# Tuning an antibody against a MIP18 family-like protein

A lone cysteine, set in a proline-rich loop, marks the site this antibody Fv is modelled to recognize. The target is a MIP18 family-like domain-containing protein from Betaproteobacteria.

Target: MTKEAAAASDRSALDEEQVRDVLRQVIDPEVGRDIVSLGLVYRVEVAPGSLVIEMTMTSPACPMGDMIVDDVHAALARVLPDTIGPDIRLVWEPPWNPSMMDEATKQHFGWTPE

Starting antibody: VH: QVQLQESGPGLVKPSETLSLTCTVSGFSLRYGFFHWVRQAPGKGLEWLGVISSGGYTIYNTPFTSRLTISVDTSKNQFSLKLSSVTAADTAVYYCARDLLGVIDHWGQGTLVTVSS VL: EIVLTQSPDFQSVTPKEKVTITCRASQSVSSYLHWYQQKPDQSPKLLIKHASTLDSGIPSRFSGSGSGTDFTLTINSLEAEDAATYYCQQNGGGQYTFGQGTKLEIK

The two are predicted to dock like this:
């Protein structure tokens, strides 16, 4: 591809779902499932020149929080141009709940909400 | 199915190190978090600390200078060492599994008495 | 440290009555609050997770409610087998802590 085509792609290309697909490469080692399937990715905000990701852990007492954030940075660095530094925020509202997992993951853990 | 079993000496002398092992069956220690909780006779539950399968720990603040929790995934075991014990460390010690941020399975507990 | 204070410390209750146990946190734990039952000479058993979700196999007479700092465990028709000590536990503040416990005895 030409440099002009790559630049145009960068300017218009990333949408929320493409970012979430990258984040599916990030595994929560506590559970052995990706952070998207676990419902840990609350918000992906894509705007010109910026990327904000709000994410959480299964509780604030999770010892792995910093390691998972580092893994998110590493996964995004493979696909983002150097001009975008993603803003990864650990947030605690709303509190995470097992109902936020996708259906396959809920079934894997035997979680049966009402 | 999921079972946790504490083992170790039931009697420890003051100033020595209390050492316990939790053997797990019915799931792999490669996942989840693993806790130690104790209960002095006639008293409430006291959380000591937690370890991930990768060795990351959080300890209850009063114990940070005396407590070591470790994991050996090849043996499906995790362990507790509490140094410089006194009579105040006499308790039933429980190991427990944490999954999805919730302690959902407990061992049967083992009484450790600190006495001369 | 987040302190959990339960009320009452002890209660003698009549079968089939409604029993309410409270747990107050010294600062918000959102919904990271769980309840355990410990019968005499037994290990604790998970009853309620995330403030209000019953664990699998727990009788529907048990319920939990609350968020933030004020939480309640309710037993809606007490049975003799419910004689036990009940603990709340939080992991909303960076460490795990337990309440001091509430002992229920059956008259």
């Amino acid at each position: 591809m030409t440099k002009e085509a790559a630049a145009a792609s960068d300017r218009s290309a990333l949408d929320e779902e493409q970012v979430r697909d990258v984040l599916r490469q990030v595994i929560d080692p506590e559970v052995g499932r990706d952070i998207v399937s676990l419902g840990l990715v609350y918000r992906v905000e894509v705007a010109p020149g910026s990327l904000v990701i709000e994410m959480t852990m299964t509780s604030p007492a999770c010892p792995m929080g910093d390691m998972i954030v580092d893994d998110v940075h590493a996964a995004l660095a493979r696909v983002l141009p150097d001009t975008i530094g993603p803003d990864i925020r650990l947030v605690w509202e709303p509190p995470w709940n097992p109902s936020m997992m996708d259906e396959a993951t809920k079934q894997h853990f035997g979680w049966t909400p009402e | 199915q999921v079972q946790l079993q504490e083992s170790g000496p039931g009697l420890v002398k003051p100033s020595e190190t209390l050492s316990l092992t939790c053997t797990v069956s019915g799931f792999s220690l490669r996942y989840g978090f693993f806790h130690w909780v104790r209960q002095a006779p006639g008293k409430g539950l006291e959380w000591l600390g937690v370890i991930s399968s990768g060795g990351y720990t959080i300890y209850n603040t009063p114990f940070t200078s005396r407590l070591t929790i470790s994991v050996d995934t090849s043996k499906n075991q995790f362990s507790l060492k509490l140094s410089s014990v006194t009579a105040a460390d006499t308790a039933v010690y429980y190991c427990a599994r944490d999954l999805l941020g919730v302690i959902d399975h407990w061992g049967q507990g083992t009484l450790v008495t600190v006495s001369s | 440290e987040i302190v959990l204070t339960q009320s009452p410390d002890f209660q003698s209750v009549t079968p089939k009555e409604k029993v309410t146990i409270t747990c107050r946190a010294s600062q918000s734990v959102s919904s990271y609050l769980h309840w355990y039952q410990q019968k005499p000479d037994q290990s604790p058993k998970l009853l309620i997770k995330h403030a209000s979700t019953l664990d699998s196999g727990i009788p529907s007479r048990f319920s939990g409610s609350g968020s933030g700092t004020d939480f309640t465990l309710t037993i809606n028709s007490l049975e003799a087998e419910d004689a036990a000590t009940y603990y709340c536990q939080q992991n909303g503040g960076g460490q795990y802590t337990f309440g001091q416990g509430t002992k229920l005895e059956i008259k």

Every structure and effect here comes from computational prediction, not measurement. Numbering runs sequentially along each chain. Each variant is built on and compared with the baseline, the best design so far, and its changes carry forward only where stated.

## Variant 1

Heavy-chain glycine 32 changes to leucine and light-chain asparagine 91 to aspartate. The glycine makes a backbone hydrogen bond with target Glu30, and the asparagine bonds to target Ser59. This antibody is predicted to stick far worse than the baseline. No reliable complex emerges, so crowding by leucine and an ill-placed charge are only guesses.

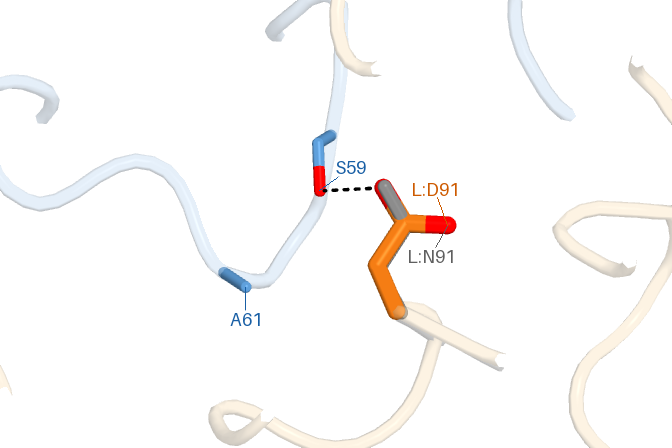
Light-chain asparagine 91 (gray) to aspartate (orange), with target Ser59 and Ala61 (blue). In every panel, a dashed line is a polar contact in that particular model; the text goes by what most predictions agree on, which may be fewer bonds.

## Variant 2

Light-chain serine 30 changes to methionine and tyrosine 32 to valine. The serine hydrogen-bonds to target Glu93; the tyrosine lies against target Ser59, Pro60 and Pro95 and bonds to the Trp96 backbone. The variant shows much poorer predicted binding. Its placement is uncertain, but valine probably cannot replace a ring spanning two prolines.

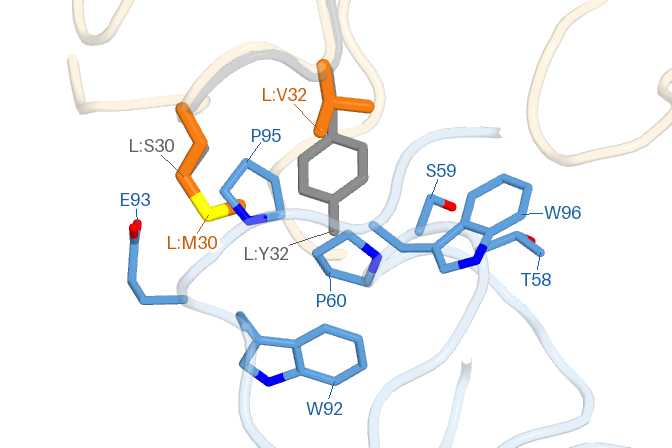
Light-chain tyrosine 32 to valine and serine 30 to methionine, with target Pro60, Glu93, Pro95 and Trp96.

## Variant 3

Heavy-chain serine 52, against target Met64, changes to leucine, and light-chain serine 30, bonded to target Glu93, to asparagine. Following these changes, the antibody is expected to bind far less tightly. There is no dependable structure to explain why, though either site may need a small residue.

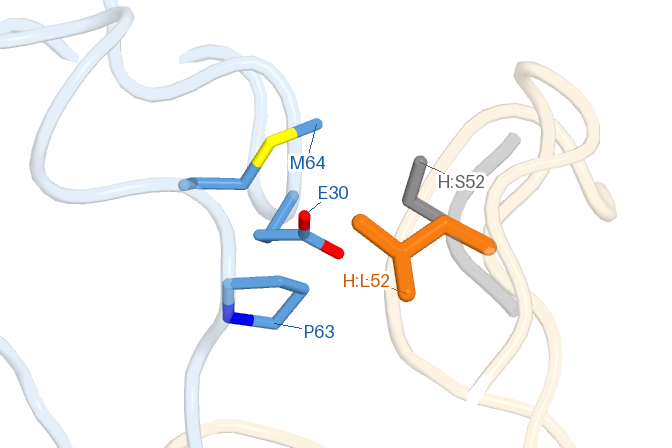
Heavy-chain serine 52 to leucine, with target Glu30, Pro63 and Met64.

## Variant 4

Heavy-chain aspartate 98, which has no stable target contact, changes to glutamine, and light-chain serine 31, grazing target Pro95, to threonine. In the prediction, the pair appears to boost binding greatly, and this becomes the baseline.

Heavy-chain Gln98 and the Gly101 backbone now hydrogen-bond to target Glu30, while light-chain Thr31 rests on target Pro95. Replacing a negative charge near a glutamate with a hydrogen-bond donor plausibly turns repulsion into attraction, although threonine's extra methyl may also contribute.

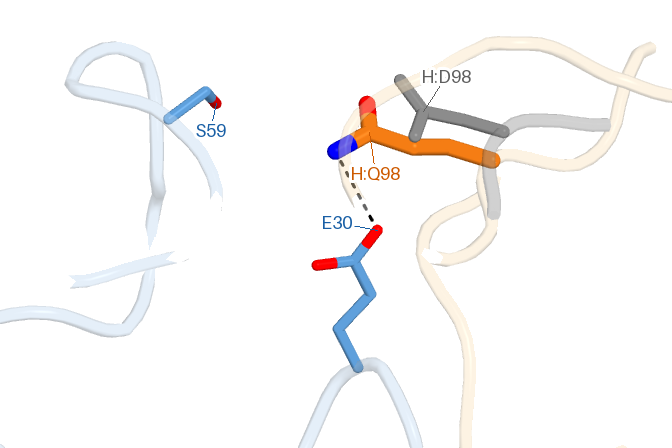
Heavy-chain aspartate 98 to glutamine, with target Glu30 and Ser59.

## Variant 5

Heavy-chain serine 52, beside target Met64, changes to asparagine, and light-chain tyrosine 32, bonded to the target's Trp96 backbone, to phenylalanine. The modelled antibody sticks far worse than the baseline. Both residues keep their packing, but phenylalanine lacks the hydroxyl for that bond. This loss, or the added bulk at heavy-chain 52, may be responsible.

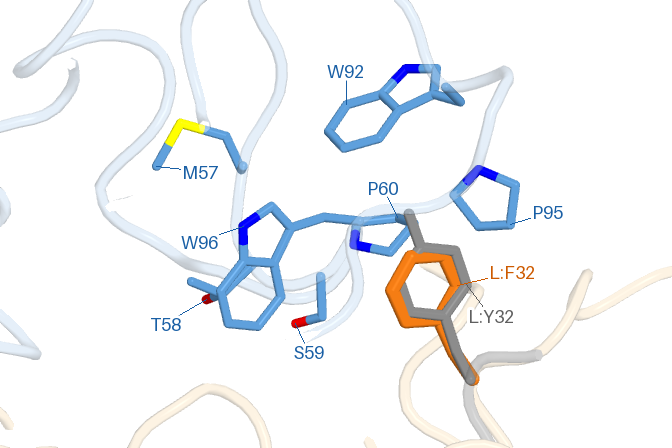
Light-chain tyrosine 32 to phenylalanine, with target Ser59, Pro60, Pro95 and Trp96.

## Variant 6

Heavy-chain phenylalanine 33 changes to arginine and valine 102 to asparagine. The ring touches target Pro29, Glu30, Cys62, Pro63 and Met64; the valine only brushes Glu30. The variant shows much poorer computed binding. No clear arrangement is found, but charged arginine probably suits this largely nonpolar patch badly.

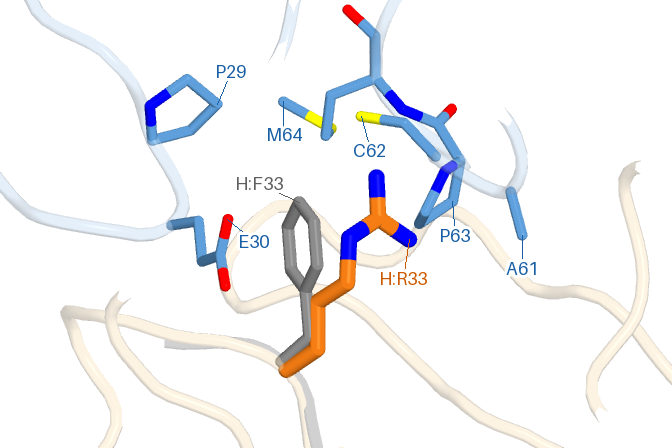
Heavy-chain phenylalanine 33 to arginine, overlaid on the earlier design's pose, with target Glu30, Cys62, Pro63 and Met64.

## Variant 7

Heavy-chain phenylalanine 33, on that same patch, changes to histidine, and light-chain glycine 93, backbone-bonded to target Ala61, to glutamate. With these changes, the antibody is expected to bind less tightly. The backbone bond survives, but histidine reaches only target Glu30 and Pro63, suggesting that a smaller, polar ring covers too little.

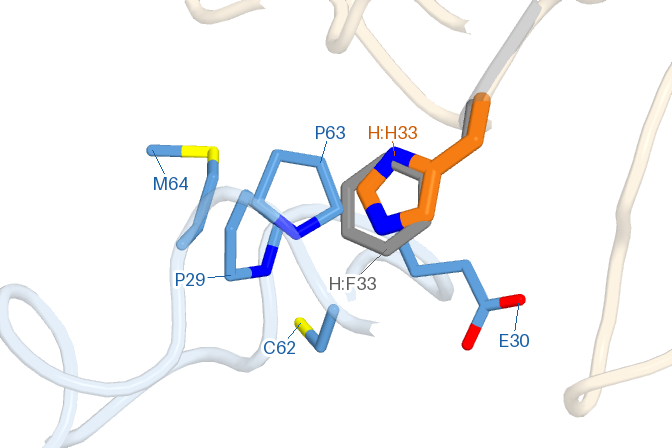
Heavy-chain phenylalanine 33 to histidine, with target Glu30, Cys62, Pro63 and Met64.

## Variant 8

Heavy-chain tyrosine 31, against target Pro29, Val31 and Gly32, changes to valine, and heavy-chain phenylalanine 34, without a lasting target contact, to tryptophan. Together they appear to improve predicted binding, and both enter the baseline.

The valine keeps target Val31 and Gly32, the tryptophan gains no contact, and light-chain Tyr32 loses its hydrogen bond. These contacts do not explain the gain; tryptophan might support the loop from within.

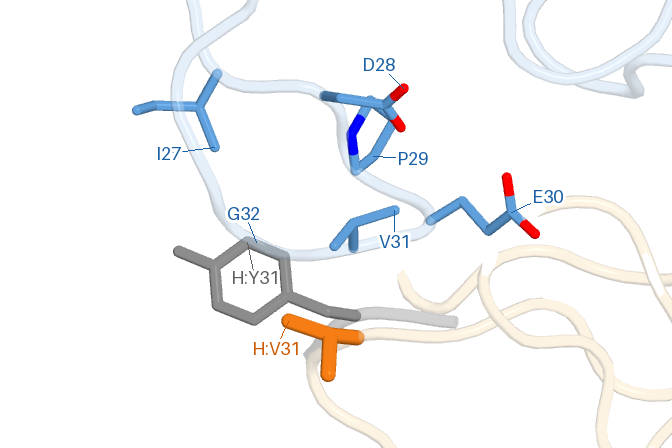
Heavy-chain tyrosine 31 to valine, with target Pro29, Val31 and Gly32.

## Variant 9

Light-chain histidine 50, on target Trp96 and Pro98, changes to tryptophan, as does light-chain glycine 92, which skims target Pro60. This antibody is predicted to stick far worse than the baseline. The first ring retains histidine's partners and the second meets target Pro60 and Trp92, but heavy-chain contacts with target Cys62, Pro63 and Met67 are lost. Bulk on one side may lift the other.

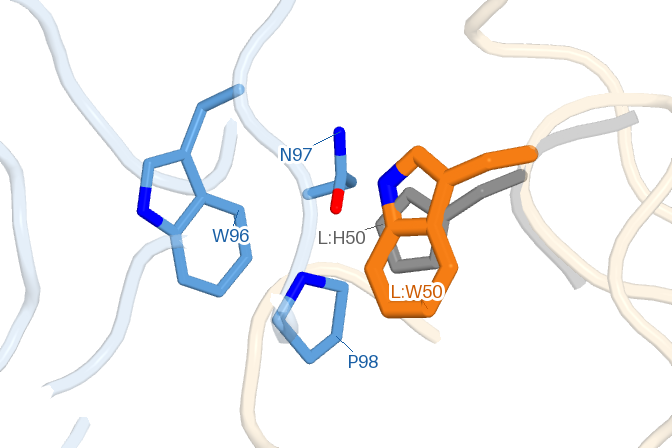
Light-chain histidine 50 to tryptophan, with target Trp96, Asn97 and Pro98.

## Variant 10

Heavy-chain tyrosine 56, covering target Pro63, Met64 and Met67, changes to tryptophan, and heavy-chain glutamine 98, bonded to target Glu30, to isoleucine. The variant shows much poorer modelled binding. Its geometry is unresolved, but isoleucine's side chain cannot hydrogen-bond, and the larger ring may also interfere.

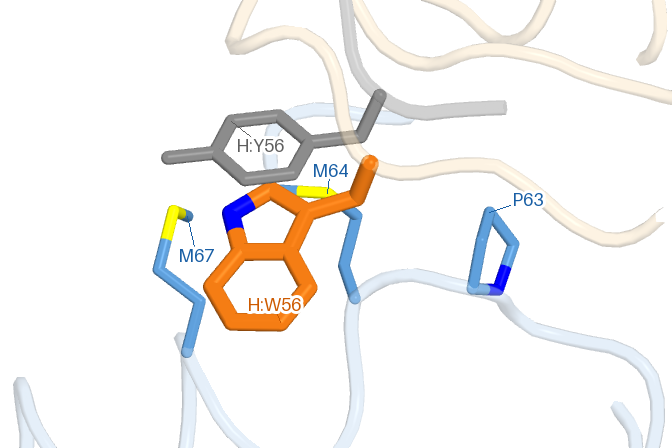
Heavy-chain tyrosine 56 to tryptophan, with target Pro63, Met64 and Met67.

## Variant 11

Heavy-chain leucine 100, nestled among target Val31, Trp96, Met101 and Phe109, changes to tyrosine, and light-chain glycine 92, near target Pro60, to isoleucine. Afterward, the antibody is expected to bind far less tightly. Tyrosine trades target Met101 and Phe109 for Pro98, and several contacts with Pro63 disappear. The ring may be too large, or light-chain 92 may again resist bulk.

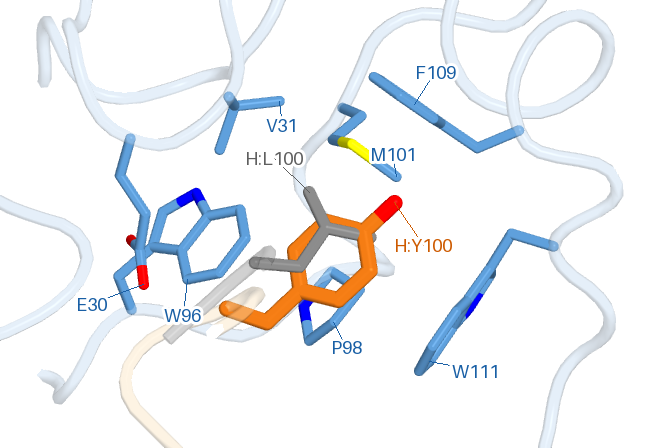
Heavy-chain leucine 100 to tyrosine, with target Val31, Trp96, Pro98, Met101 and Phe109.

## Variant 12

Heavy-chain valine 31, on target Val31 and Gly32, changes to threonine, and light-chain serine 30, now just brushing target Glu93 and Pro95, to isoleucine. The pair appears to compromise predicted binding. Isoleucine settles against target Trp92, Glu93 and Pro95, but threonine loses target Gly32, and light-chain Thr31 and His50 shed contacts. The new packing may displace the old.

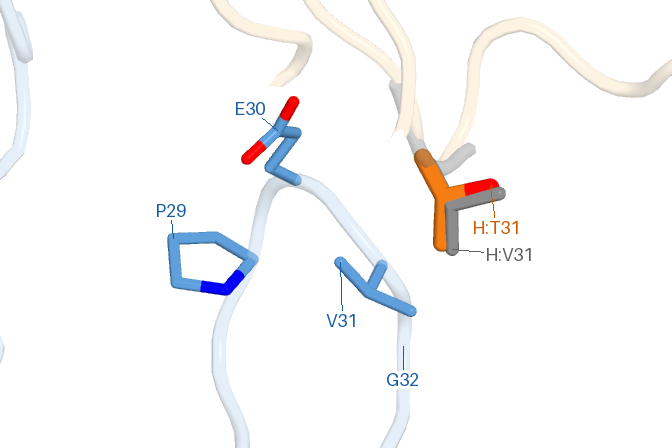
Heavy-chain valine 31 to threonine, with target Val31 and Gly32.

## Variant 13

Heavy-chain isoleucine 58, against target Cys62 and Pro63, changes to glutamate, and heavy-chain valine 102, grazing target Glu30, to isoleucine. The modelled antibody sticks worse than the baseline. The new isoleucine remains peripheral, while glutamate scarcely reaches target Pro63, which heavy-chain Val50 and Tyr56 also release. A charge likely disrupts this nonpolar cluster.

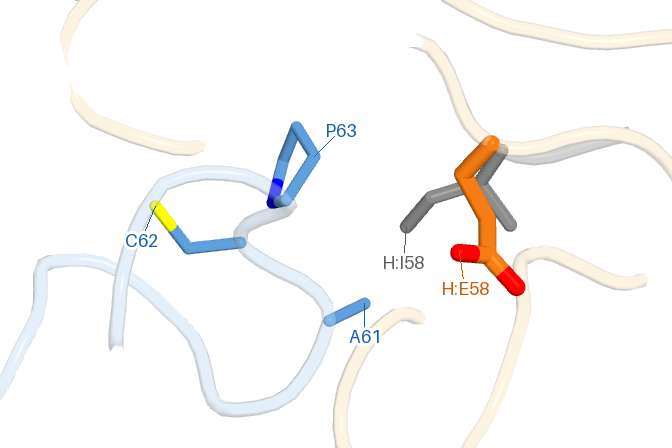
Heavy-chain isoleucine 58 to glutamate, with target Ala61, Cys62 and Pro63.

## Variant 14

Heavy-chain leucine 99, on target Phe109, changes to phenylalanine, and light-chain framework lysine 49, on target Trp111, to isoleucine. The variant shows essentially unchanged predicted binding. Both contacts persist and the ring adds target Val31, while light-chain His50 shifts from target Trp96 and Pro98 to Asn97. Gains and losses may cancel.

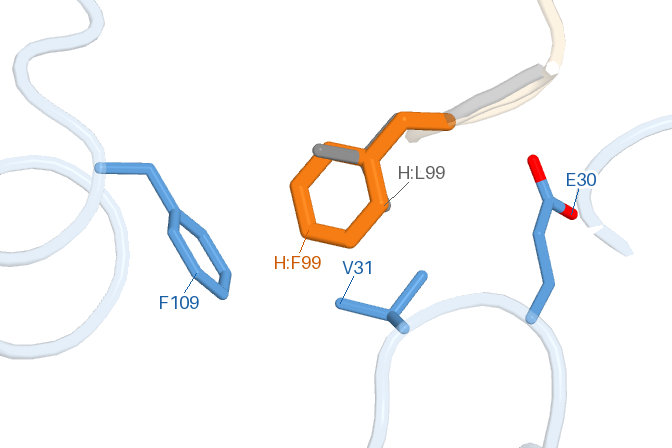
Heavy-chain leucine 99 to phenylalanine, with target Val31 and Phe109.

## Variant 15

Heavy-chain valine 31, on target Val31 and Gly32, returns to tyrosine, and heavy-chain tyrosine 56, on target Pro63, Met64 and Met67, changes to arginine. Following these changes, the antibody is expected to bind about as tightly as the baseline. The restored tyrosine touches only target Gly32, while arginine keeps its predecessor's partners, probably through its long hydrocarbon stem.

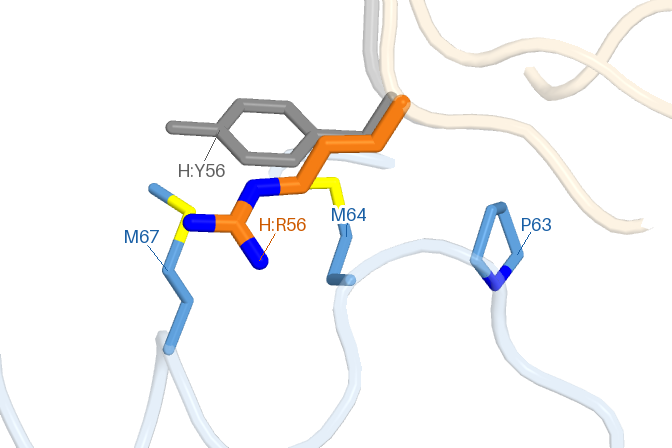
Heavy-chain tyrosine 56 to arginine, with target Pro63, Met64 and Met67.

## Variant 16

Heavy-chain phenylalanine 33, spanning target Glu30, Cys62, Pro63 and Met64, changes to tryptophan, and light-chain glycine 94, skimming target Ala61, to valine. In the computation, this appears to compromise binding severely. Valine makes only glancing contact, tryptophan swaps target Cys62 and Pro63 for Ala61, and nearby heavy-chain packing loosens. Either larger residue could be pushing this loop away.

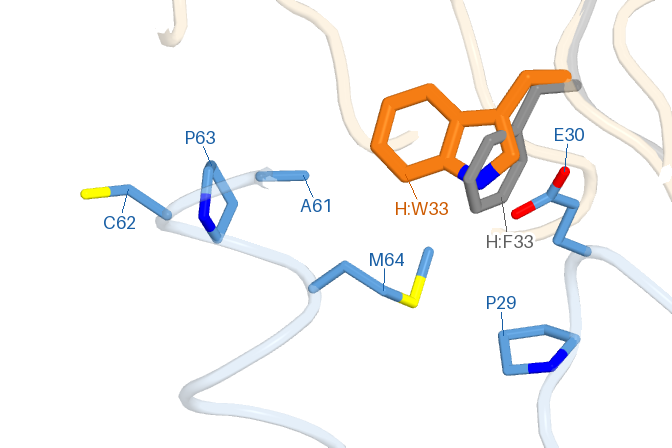
Heavy-chain phenylalanine 33 to tryptophan, with target Glu30, Ala61, Cys62, Pro63 and Met64.

## Variant 17

Heavy-chain leucine 100, among target Val31, Trp96, Met101 and Phe109, changes to isoleucine, and light-chain threonine 53, on target Trp111, to serine. This antibody is predicted to stick worse than the baseline. Serine keeps its partner, but isoleucine exchanges target Met101 for Pro98, as tyrosine does in variant 11. Leucine's shape may be what reaches the methionine.

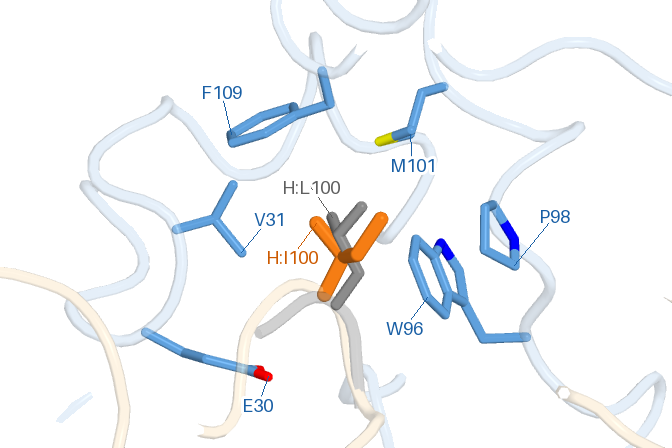
Heavy-chain leucine 100 to isoleucine, with target Val31, Trp96, Pro98, Met101 and Phe109.

## Variant 18

Heavy-chain leucine 99, on target Phe109, changes to isoleucine, and light-chain tyrosine 96, bonded to the target's Ala61 backbone, to leucine. The variant shows about the same computed binding. The new residues merely graze target Glu30 and Ala61, respectively, suggesting that the lost contacts are dispensable or offset elsewhere.

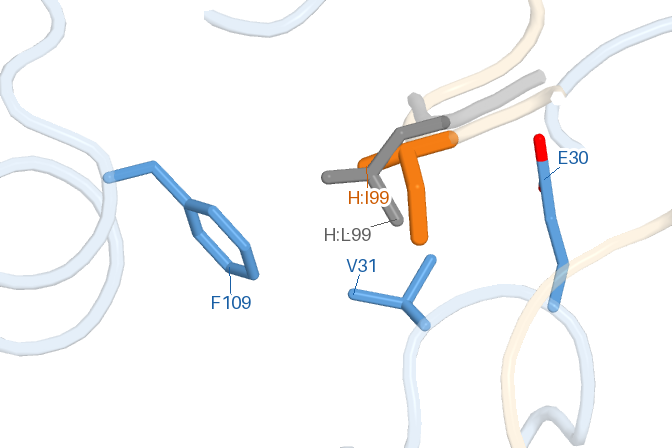
Heavy-chain leucine 99 to isoleucine, with target Glu30, Val31 and Phe109.

## What this target wants from a binder

Variant 8 is the best design, with far better predicted binding than the start. It carries heavy-chain tyrosine 31 to valine, phenylalanine 34 to tryptophan and aspartate 98 to glutamine, plus light-chain serine 31 to threonine.

Final antibody: VH: QVQLQESGPGLVKPSETLSLTCTVSGFSLRVGFWHWVRQAPGKGLEWLGVISSGGYTIYNTPFTSRLTISVDTSKNQFSLKLSSVTAADTAVYYCARQLLGVIDHWGQGTLVTVSS VL: EIVLTQSPDFQSVTPKEKVTITCRASQSVSTYLHWYQQKPDQSPKLLIKHASTLDSGIPSRFSGSGSGTDFTLTINSLEAEDAATYYCQQNGGGQYTFGQGTKLEIK

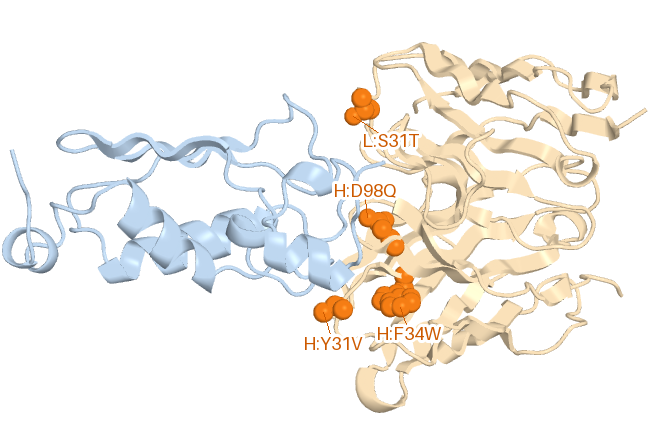
The final complex, with the target pale blue, the antibody pale orange and side chains that differ from the start as orange spheres.

Because the changes come in pairs, preferences at single positions remain inferences. The predictions favor hydrogen-bond donors around target Glu30, supplied by heavy-chain Gln98 and the backbones of Leu100 and Gly101. They also favor closely fitted nonpolar side chains: heavy-chain Phe33 and Ile58 on target Cys62 and Pro63, and heavy-chain Leu100 reaching target Met101. Light-chain Thr31 and Tyr32 cover target Pro95, while light-chain Asn91 offers target Ser59 a neutral amide.

Heavy-chain 99 and light-chain 49 and 96 seem more tolerant, as does heavy-chain 56 toward arginine. The predictions argue against acidic residues facing target Glu30 or Pro63, and against enlarging heavy-chain Gly32, Phe33 and Ser52 or light-chain glycines 92 to 94. Above all, they favor designs that satisfy the target's glutamate while keeping its cysteine loop covered.